# Substitutions in a minibinder against a Parasutterella flavodoxin family protein

Target, a flavodoxin family protein from Parasutterella: MSNALIVIGHPYWKDSVANRAILEELQKLRPQIKLSNLIELYPDFDIDIEAEQRKLIEADTVVWQFPLMWYSCPSIMRRYLEGVLSYGFAYGSSGSKLENKRLIASITTGVKQSVYEGGILGFSAEDLFKPLAQVVKMCSMLWEPPQVTFGLNSAGAKGDEIKLEEIRIRCREHARLLSERL

Starting minibinder, 64 residues: MNKAERKAAVIDLARQAVNAYGMGMSDLDEMKEYMGKKFDRVDGLIEDDYNELMAFIDFLFEPD

The predicted pose of the binder on its target:
């Protein structure tokens, strides 16, 4: 079994339905998974870069878990990428610490898949993941296909326990599929 | 406004509905009222265009 690390970039973690359900199920399925829940550790966005780098060093497989916000990863995840993937650690002539580690982006969306596939936006969901894939490749990590669950409209389910449970069921399946890849 | 121009305008309005939905506008009636006002500000659109936009909003709010 490889060592896995999940890094969670959800800026509103206390209000999370989907990403919380995914983490809870994944921890049941893989109890040894290491966790970096960025907003809980660093609510002021002052990331302990060395501590996060040590977690990455120990991992064979890294999961970046986040909701899609504004067609990208959220601000706290972006801060992590900019700070933790530093010159001399993640890239540069002496920066090979992440070489050959597997990277799986684990992504939730509110907007359903058929909206992306219908072409109304003028780009696919896969187009949105390409910049992150380039970051991963620059760090010499192995970019794997993202684990994506679409249409998890938590805002529309607020106060509706039936809809919330439907979201949780889909998130537990997301976590099950993700766990099989770790 | 010719047919191609009306189609482009309806697509632009549909994209605005997707953006609002993705950021948390979760009430169908609220979305239709919001987008109806935006629709009304675009000169040259016709009833068929309105119906197309409202049908897209229905589709947007439906589960896959």
């Amino acid at each position: 079994m490889s060592n896995a690390l999940i890094v969670i970039g959800h800026p509103y973690w206390k209000d999370s339905v989907a990403n919380r359900a995914i983490l809870e199920e994944l921890q049941k399925l893989r109890p040894q998974i290491k966790l970096s829940n960025l907003i809980e550790l660093y609510p002021d966005f002052d990331i302990d870069i060395e501590a996060e780098q040590r977690k990455l060093i120990e991992a064979d497989t890294v999961v970046w878990q986040f909701p899609l916000m504004w067609y990208s990863c959220p601000s706290i995840m972006r801060r992590y990428l900019e700070g933790v993937l530093s010159y001399g650690f993640a890239y540069g002539s002496s920066g090979s610490k992440l070489e050959n580690k597997r990277l799986i982006a684990s992504i939730t969306t509110g907007v359903k898949q058929s909206v992306y596939e219908g072409g109304i936006l003028g780009f696919s969901a896969e187009d949105l993941f390409k910049p992150l894939a380039q970051v991963v490749k620059m760090c010499s990590m192995l970019w794997e296909p993202p684990q994506v669950t679409f249409g998890l409209n938590s805002a529309g389910a607020k106060g509706d326990e039936i809809k919330l449970e439907e979201i949780r069921i889909r998130c537990r399946e997301h976590a099950r599929l993700l766990s099989e890849r770790l | 406004m010719n047919k191609a121009e009306r189609k482009a305008a309806v697509i632009d309005l549909a994209r605005q509905a997707v953006n609002a939905y993705g950021m948390g506008m979760s009430d169908l009636d609220e979305m239709k009222e919001y987008m109806g006002k935006k629709f009304d500000r675009v000169d040259g659109l016709i009833e068929d265009d309105y119906n197309e936009l409202m049908a897209f909003i229905d589709f947007l709010f439906e589960p896959d």

All structures and outcomes described here were computed, and none was measured in an experiment.

The site consisted mostly of target loops, carrying Trp70 and Tyr71, Val111 and Lys112, Ile120 and Leu121, and Asn153, along with the helical residues Gln113 to Val115 and Ala155. Binder helix 1 lay across the aromatic and aliphatic side chains. Helix 3 met target Ile120, Lys112 and Ser114, and the binder's terminal Asp64 formed a salt bridge with Lys112. Below, residues numbered up to 64 belong to the binder and all higher ones to the target.

## Variant 1: p.Ala14Lys

Ala14, in helix 1, rested against target Ile120. With lysine there, the design ranked higher than the start and became the running best. Lys14 touched the same isoleucine and found no new partner, so the contacts did not explain the gain.

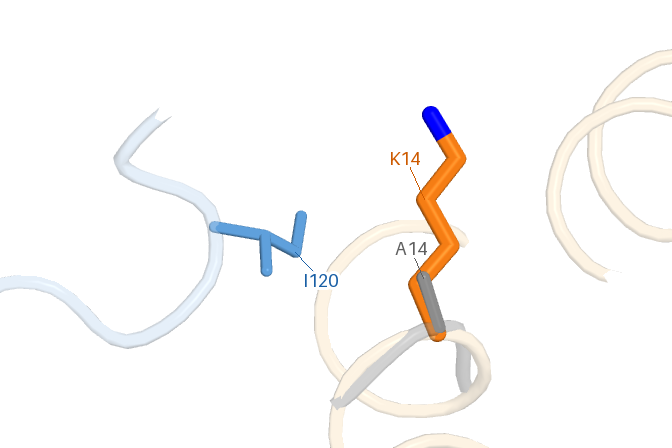
Binder p.Ala14Lys beside target Ile120, with the old side chain in gray, the new one in orange and the target in blue. Throughout, dashed lines are the polar contacts of just the one model drawn; the text follows the consensus of the predictions, so the two can differ.

## Variant 2: p.Ile11Val + p.Phe59Met

Ile11 in helix 1 contacted target Ile120. Phe59 in helix 3 lay against Lys112, Ser114 and Val115, and its backbone hydrogen-bonded to Lys112. The variant was predicted to bind more weakly and was dropped. Val11 still reached Ile120, while Met59 kept the backbone bond but packed only against Val115. The loss of the ring's broad surface may have been the cost, although the pair did not separate the two effects.

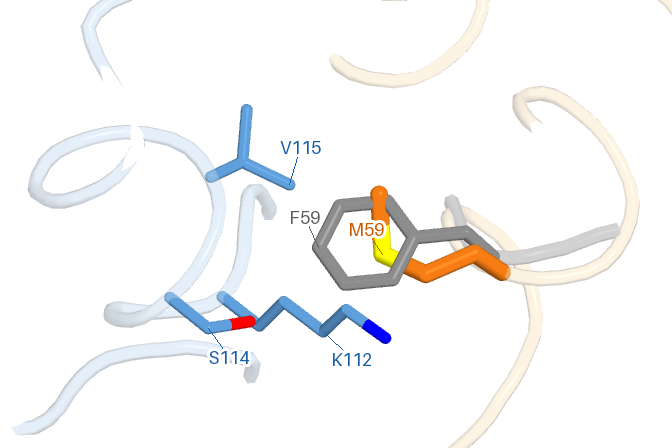
Binder p.Phe59Met with target Lys112, Ser114 and Val115.

## Variant 3: p.Arg15Glu + p.Val18Arg

In helix 1, Arg15 leaned on target Ile120 and hydrogen-bonded to its backbone, while Val18 sat among Val111, Val115 and Leu121. This pair ranked far lower than the running best. No reliable binding arrangement emerged. A long, charged arginine plausibly fitted poorly among aliphatic side chains, but the charge reversal at position 15 could also have contributed.

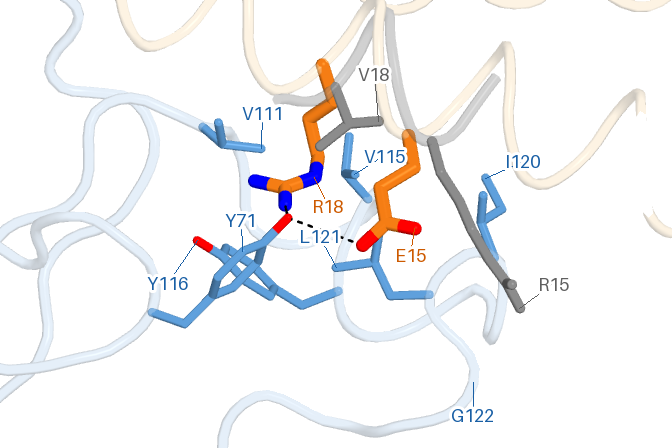
Binder p.Arg15Glu + p.Val18Arg with target Val111, Val115, Ile120 and Leu121.

## Variant 4: p.Asn19Val + p.Tyr21Ala

Further along helix 1, Asn19 hydrogen-bonded to target Tyr71. Tyr21 covered Val111 and Asn153 and hydrogen-bonded to the latter. Replacing both was expected to hurt greatly. Val19 only grazed Tyr71, Ala21 had no stable partner, and binder Ser26 lost target Ala155. Removing the polar groups and a large ring together probably left this stretch poorly anchored.

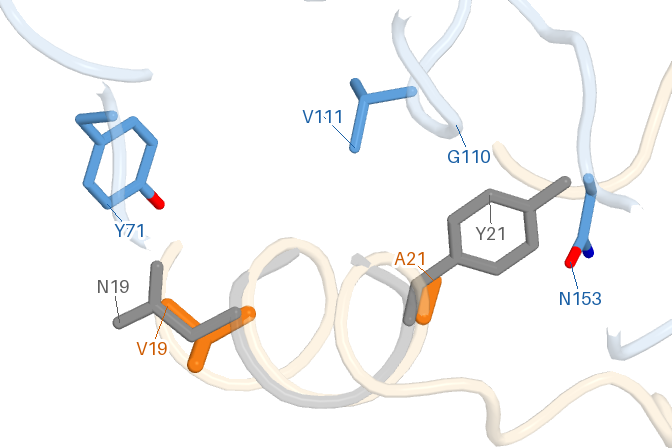
Binder p.Asn19Val + p.Tyr21Ala with target Tyr71, Val111 and Asn153.

## Variant 5: p.Phe56Glu + p.Leu60Tyr

In helix 3, Phe56 pressed against target Ile120, and Leu60 brushed Lys112 and Val115. The variant was far inferior by the score. It could not be placed on the target with confidence. A carboxylate facing isoleucine would give up water without gaining a polar partner, which may have mattered, as may the extra bulk of Tyr60.

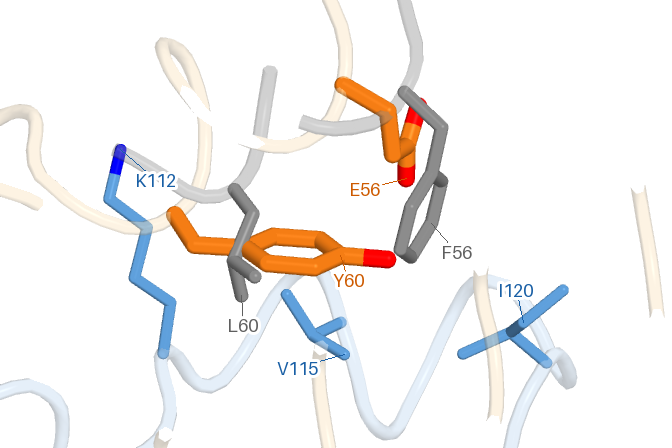
Binder p.Phe56Glu + p.Leu60Tyr with target Lys112, Val115 and Ile120.

## Variant 6: p.Arg15Ala + p.Gly22Glu

Arg15 engaged target Ile120 through packing and a hydrogen bond to its backbone. Gly22, two turns along helix 1, scarcely reached Val111. The pair was predicted to bind more tightly, and both substitutions joined Lys14 in the running best.

Glu22 settled against target Thr109 and Val111 and hydrogen-bonded to the backbone of Gly110 and Val111. The backbone of Ala15 bonded to Tyr71. Other helix 1 contacts shifted too: Ile11 traded Ile120 for Leu121, Asn19 gained packing against Trp70 and Tyr71, Lys14 eased off Ile120, and Val18 left Val115. Backbone amides in a loop are good partners for a carboxylate, making Glu22 a likely contributor, though the smaller Ala15 may also have let the helix sit better.

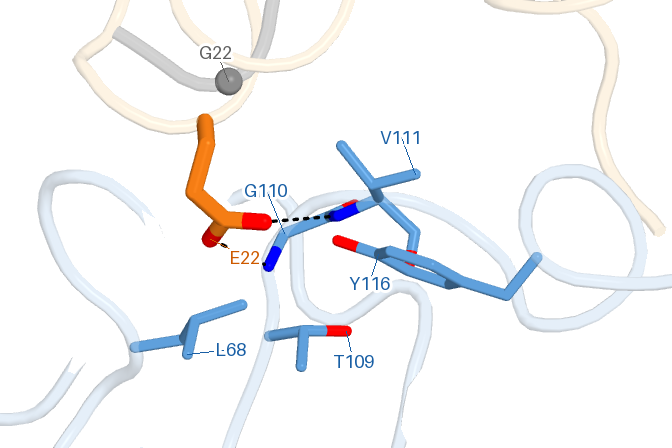
Binder p.Gly22Glu with target Thr109, Gly110, Val111 and Tyr116.

## Variant 7: p.Phe59Met

Phe59 still spanned target Lys112, Ser114 and Val115. Methionine, now introduced alone, ranked lower than the new running best. It retained the backbone bond to Lys112 but packed only against Val115, while binder Val18 and Glu22 gained contacts with target Tyr116. Those gains apparently did not make up for the flat ring's wider coverage, consistent with variant 2.

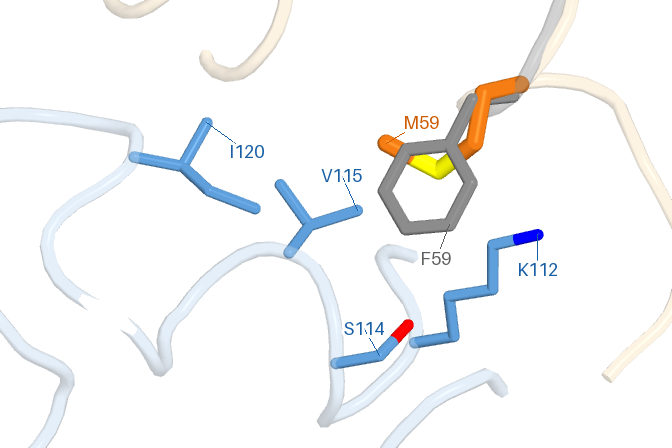
Binder p.Phe59Met with target Lys112, Ser114, Val115 and Ile120.

## Variant 8: p.Glu22Trp

Glu22 lay against the target loop from Thr109 to Val111, hydrogen-bonded to its backbone. Tryptophan was predicted to be very harmful. The modelled complex was too uncertain to yield contacts. An indole cannot accept hydrogen bonds as a carboxylate does, and it was probably too bulky for this spot as well.

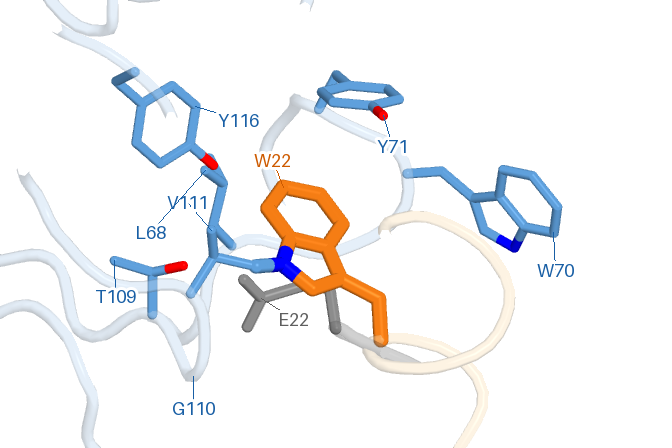
Binder p.Glu22Trp with target Trp70, Thr109, Gly110 and Val111.

## Variant 9: p.Asn19Trp + p.Phe59Glu

Asn19 rested on target Trp70 and Tyr71, and Phe59 on Lys112, Ser114 and Val115. The double substitution ranked far lower. No dependable placement was found. Trp19 may have crowded the target's aromatic pair, and Glu59 may have given up more packing than any attraction to Lys112 could repay.

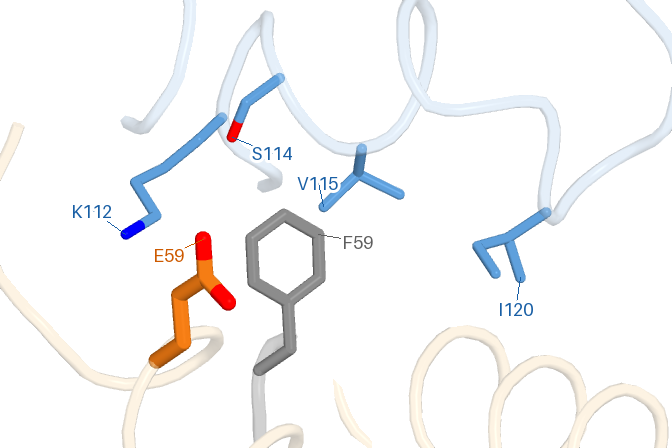
Binder p.Phe59Glu with target Lys112, Ser114 and Val115.

## Variant 10: p.Lys14Leu + p.Pro63Gln

Lys14 by now only skimmed target Ile120 and Leu121, and Pro63, in the binder's tail, made slight contact with Lys112. By the score, the variant was far inferior. Its position on the target was uncertain, and such marginal contacts did not account for so large a drop. An indirect effect, such as a floppier tail without proline, remained possible.

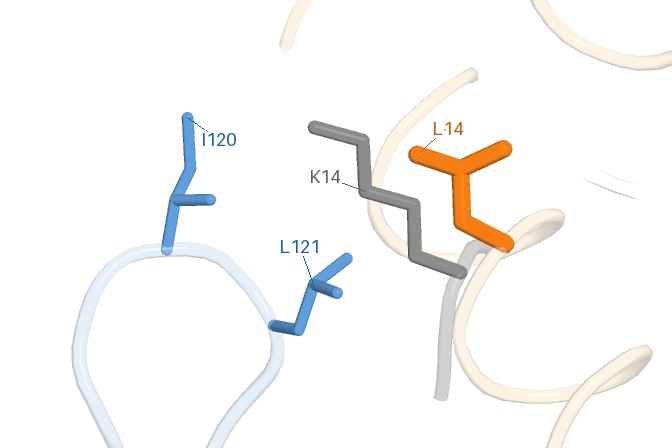
Binder p.Lys14Leu with target Ile120 and Leu121.

## Variant 11: p.Tyr21Val + p.Glu22Asp

Tyr21 lay over target Gly110, Val111 and Asn153, with a hydrogen bond to Asn153, while Glu22 held the loop from Thr109 to Val111. Shortening both was predicted to make binding much weaker. Val21 reached only Val111. Asp22 lost Thr109 but kept the bonds to the loop backbone and added one to Tyr116. Elsewhere, Val18 gained Tyr116 and Leu60 gained Val115. Since the backbone bonds survived, reduced packing at positions 21 and 22 seemed the likelier cause.

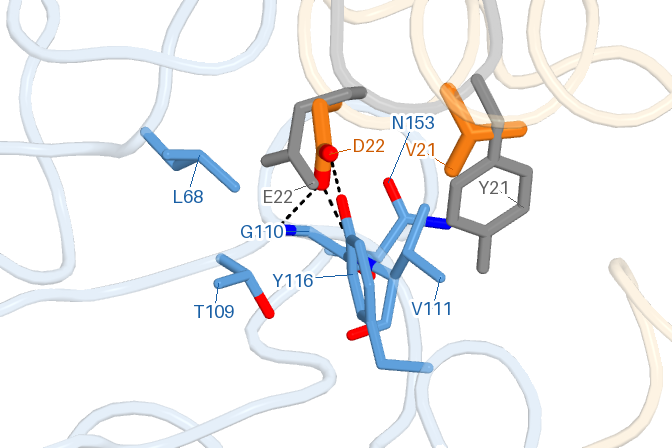
Binder p.Tyr21Val + p.Glu22Asp with target Gly110, Val111, Tyr116 and Asn153.

## Variant 12: p.Val18Ala + p.Met23Ser

In helix 1, Val18 contacted target Val111 and Leu121, and Met23 nestled against Met69 and Trp70. These substitutions were expected to hurt. Ala18 kept only Leu121, Ser23 hardly reached Trp70, and binder Asn19 lost its packing against that tryptophan. The smaller side chains presumably buried less of the target's nonpolar surface.

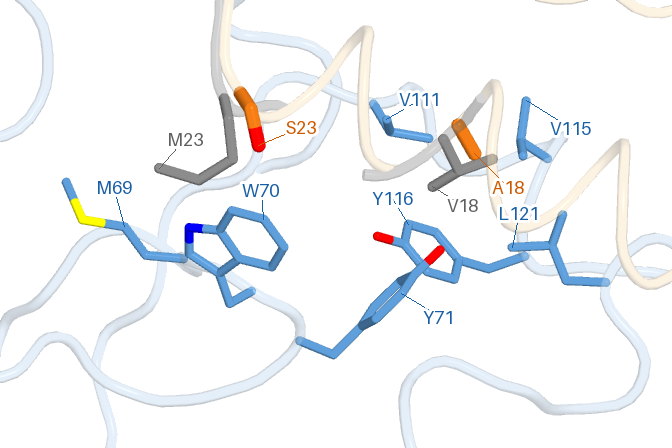
Binder p.Val18Ala + p.Met23Ser with target Met69, Trp70, Val111 and Leu121.

## Variant 13: p.Glu22Asp + p.Met23Asp

Glu22 bonded to the backbone of target Gly110 and Val111, and its neighbour Met23 covered Met69 and Trp70. With two aspartates, the design ranked far lower. Asp22 touched Val111 without the hydrogen bonds, and Asp23 merely brushed Ala155. Tyr21 lost Gly110 and its bond to Asn153, Asn19 lost Trp70 but bonded to Tyr71, and Ser26 gained Gly156. Because Asp22 had kept the backbone bonds in variant 11, a second charge in place of the nonpolar methionine may have unsettled the region.

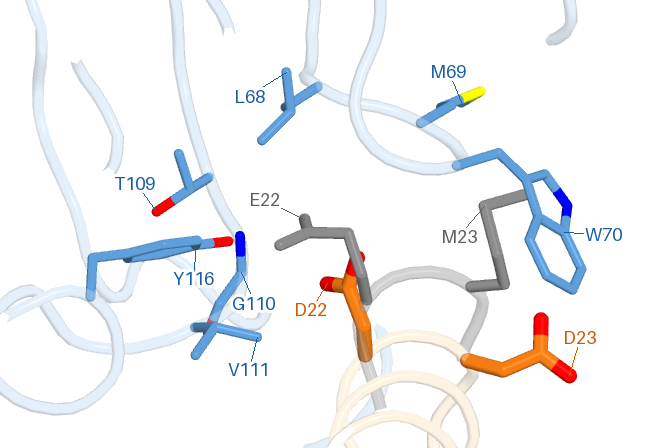
Binder p.Glu22Asp + p.Met23Asp with target Met69, Trp70, Gly110 and Val111.

## Variant 14: p.Phe56Leu + p.Phe59Trp

On helix 3, Phe56 met target Val115 and Ile120, while Phe59 met Lys112, Ser114 and Val115. The combination was predicted to be very harmful. It gave no trustworthy complex. Both replacements were hydrophobic, which suggested that shape mattered at one or both positions.

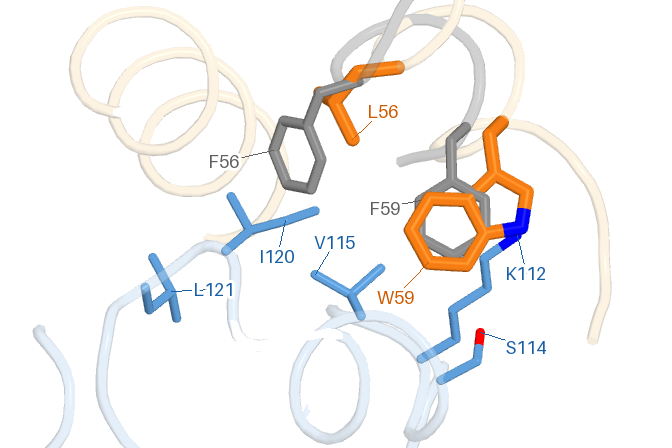
Binder p.Phe56Leu + p.Phe59Trp with target Lys112, Ser114, Val115 and Ile120.

## Variant 15: p.Gln16Met + p.Asn19Phe

In helix 1, Gln16 lightly touched target Tyr71, and Asn19 sat against Trp70 and Tyr71. The variant was far inferior by the score. Its binding mode remained unresolved. As in variant 9, a large ring at position 19 may have lacked room, but a second substitution clouded both cases.

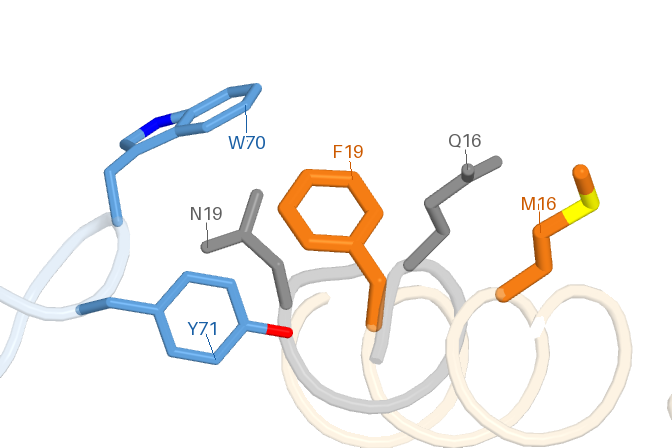
Binder p.Gln16Met + p.Asn19Phe with target Trp70 and Tyr71.

## Variant 16: p.Tyr21Phe + p.Leu60Met

Tyr21 covered target Gly110, Val111 and Asn153 and hydrogen-bonded to Asn153, while Leu60 in helix 3 contacted Val111. This variant was superior by the score and became the running best. Phe21 preserved the ring's packing without the hydrogen bond, and Met60 reached both Val111 and Val115. Val18 moved from Val111 to Tyr116, to which Glu22 now also bonded. The tyrosine hydroxyl thus appeared dispensable, and flexible methionine may have fitted the two valines better, though neither substitution was tried alone.

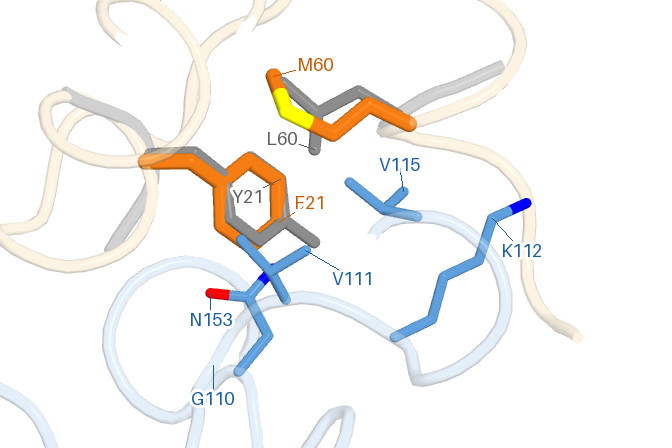
Binder p.Tyr21Phe + p.Leu60Met with target Gly110, Val111, Val115 and Asn153.

## The resulting design

Variant 16 was the overall best, carrying p.Ala14Lys + p.Arg15Ala + p.Tyr21Phe + p.Gly22Glu + p.Leu60Met. It ranked far higher than the start, and its interface was predicted with confidence.

Final sequence: MNKAERKAAVIDLKAQAVNAFEMGMSDLDEMKEYMGKKFDRVDGLIEDDYNELMAFIDFMFEPD

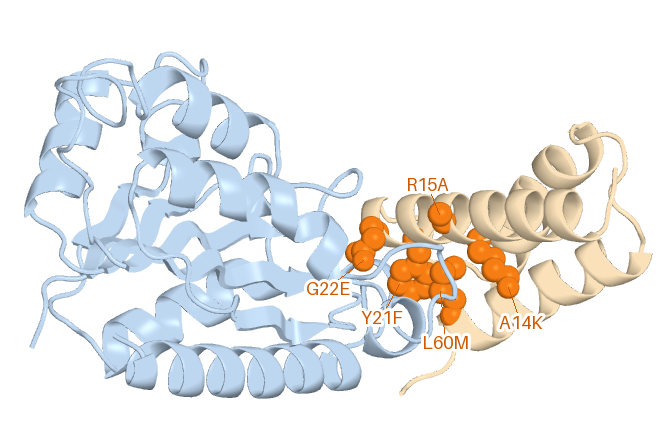
The whole final complex, with the target in pale blue, the binder in pale orange and the side chains that differ from the start as orange spheres.

## What this target wants from a binder

On helix 1, the predictions favored glutamate at position 22, bonded to target Tyr116 and the backbone of Gly110 and Val111, together with a small alanine at 15 beside Tyr71 and Phe123. Nonpolar packing surrounded these bonds: Val18 against Tyr116 and Leu121, an aromatic ring at 21 over Gly110, Val111 and Asn153, and Met23 against Met69 and Trp70. Compact, polar Asn19 fitted against Trp70 and Tyr71 and bonded to the Trp70 backbone. Lysine was preferred to alanine at 14, for no evident structural reason.

On helix 3, the predictions favored phenylalanine at 56 against Val115 and Ile120, phenylalanine at 59 across Lys112, Ser114 and Val115, and methionine at 60 when paired with Phe21. In the tail, Glu62 and Asp64 made polar contacts with the target stretch from Lys112 to Ser114, but they were never varied.

The clearest things to avoid were tryptophan at 22 and methionine at 59, each disfavored on its own. On the less direct evidence of paired substitutions, the predictions also argued against charges at 18, 23, 56 or 59, large rings at 19, and smaller side chains at 18, 21 or 23.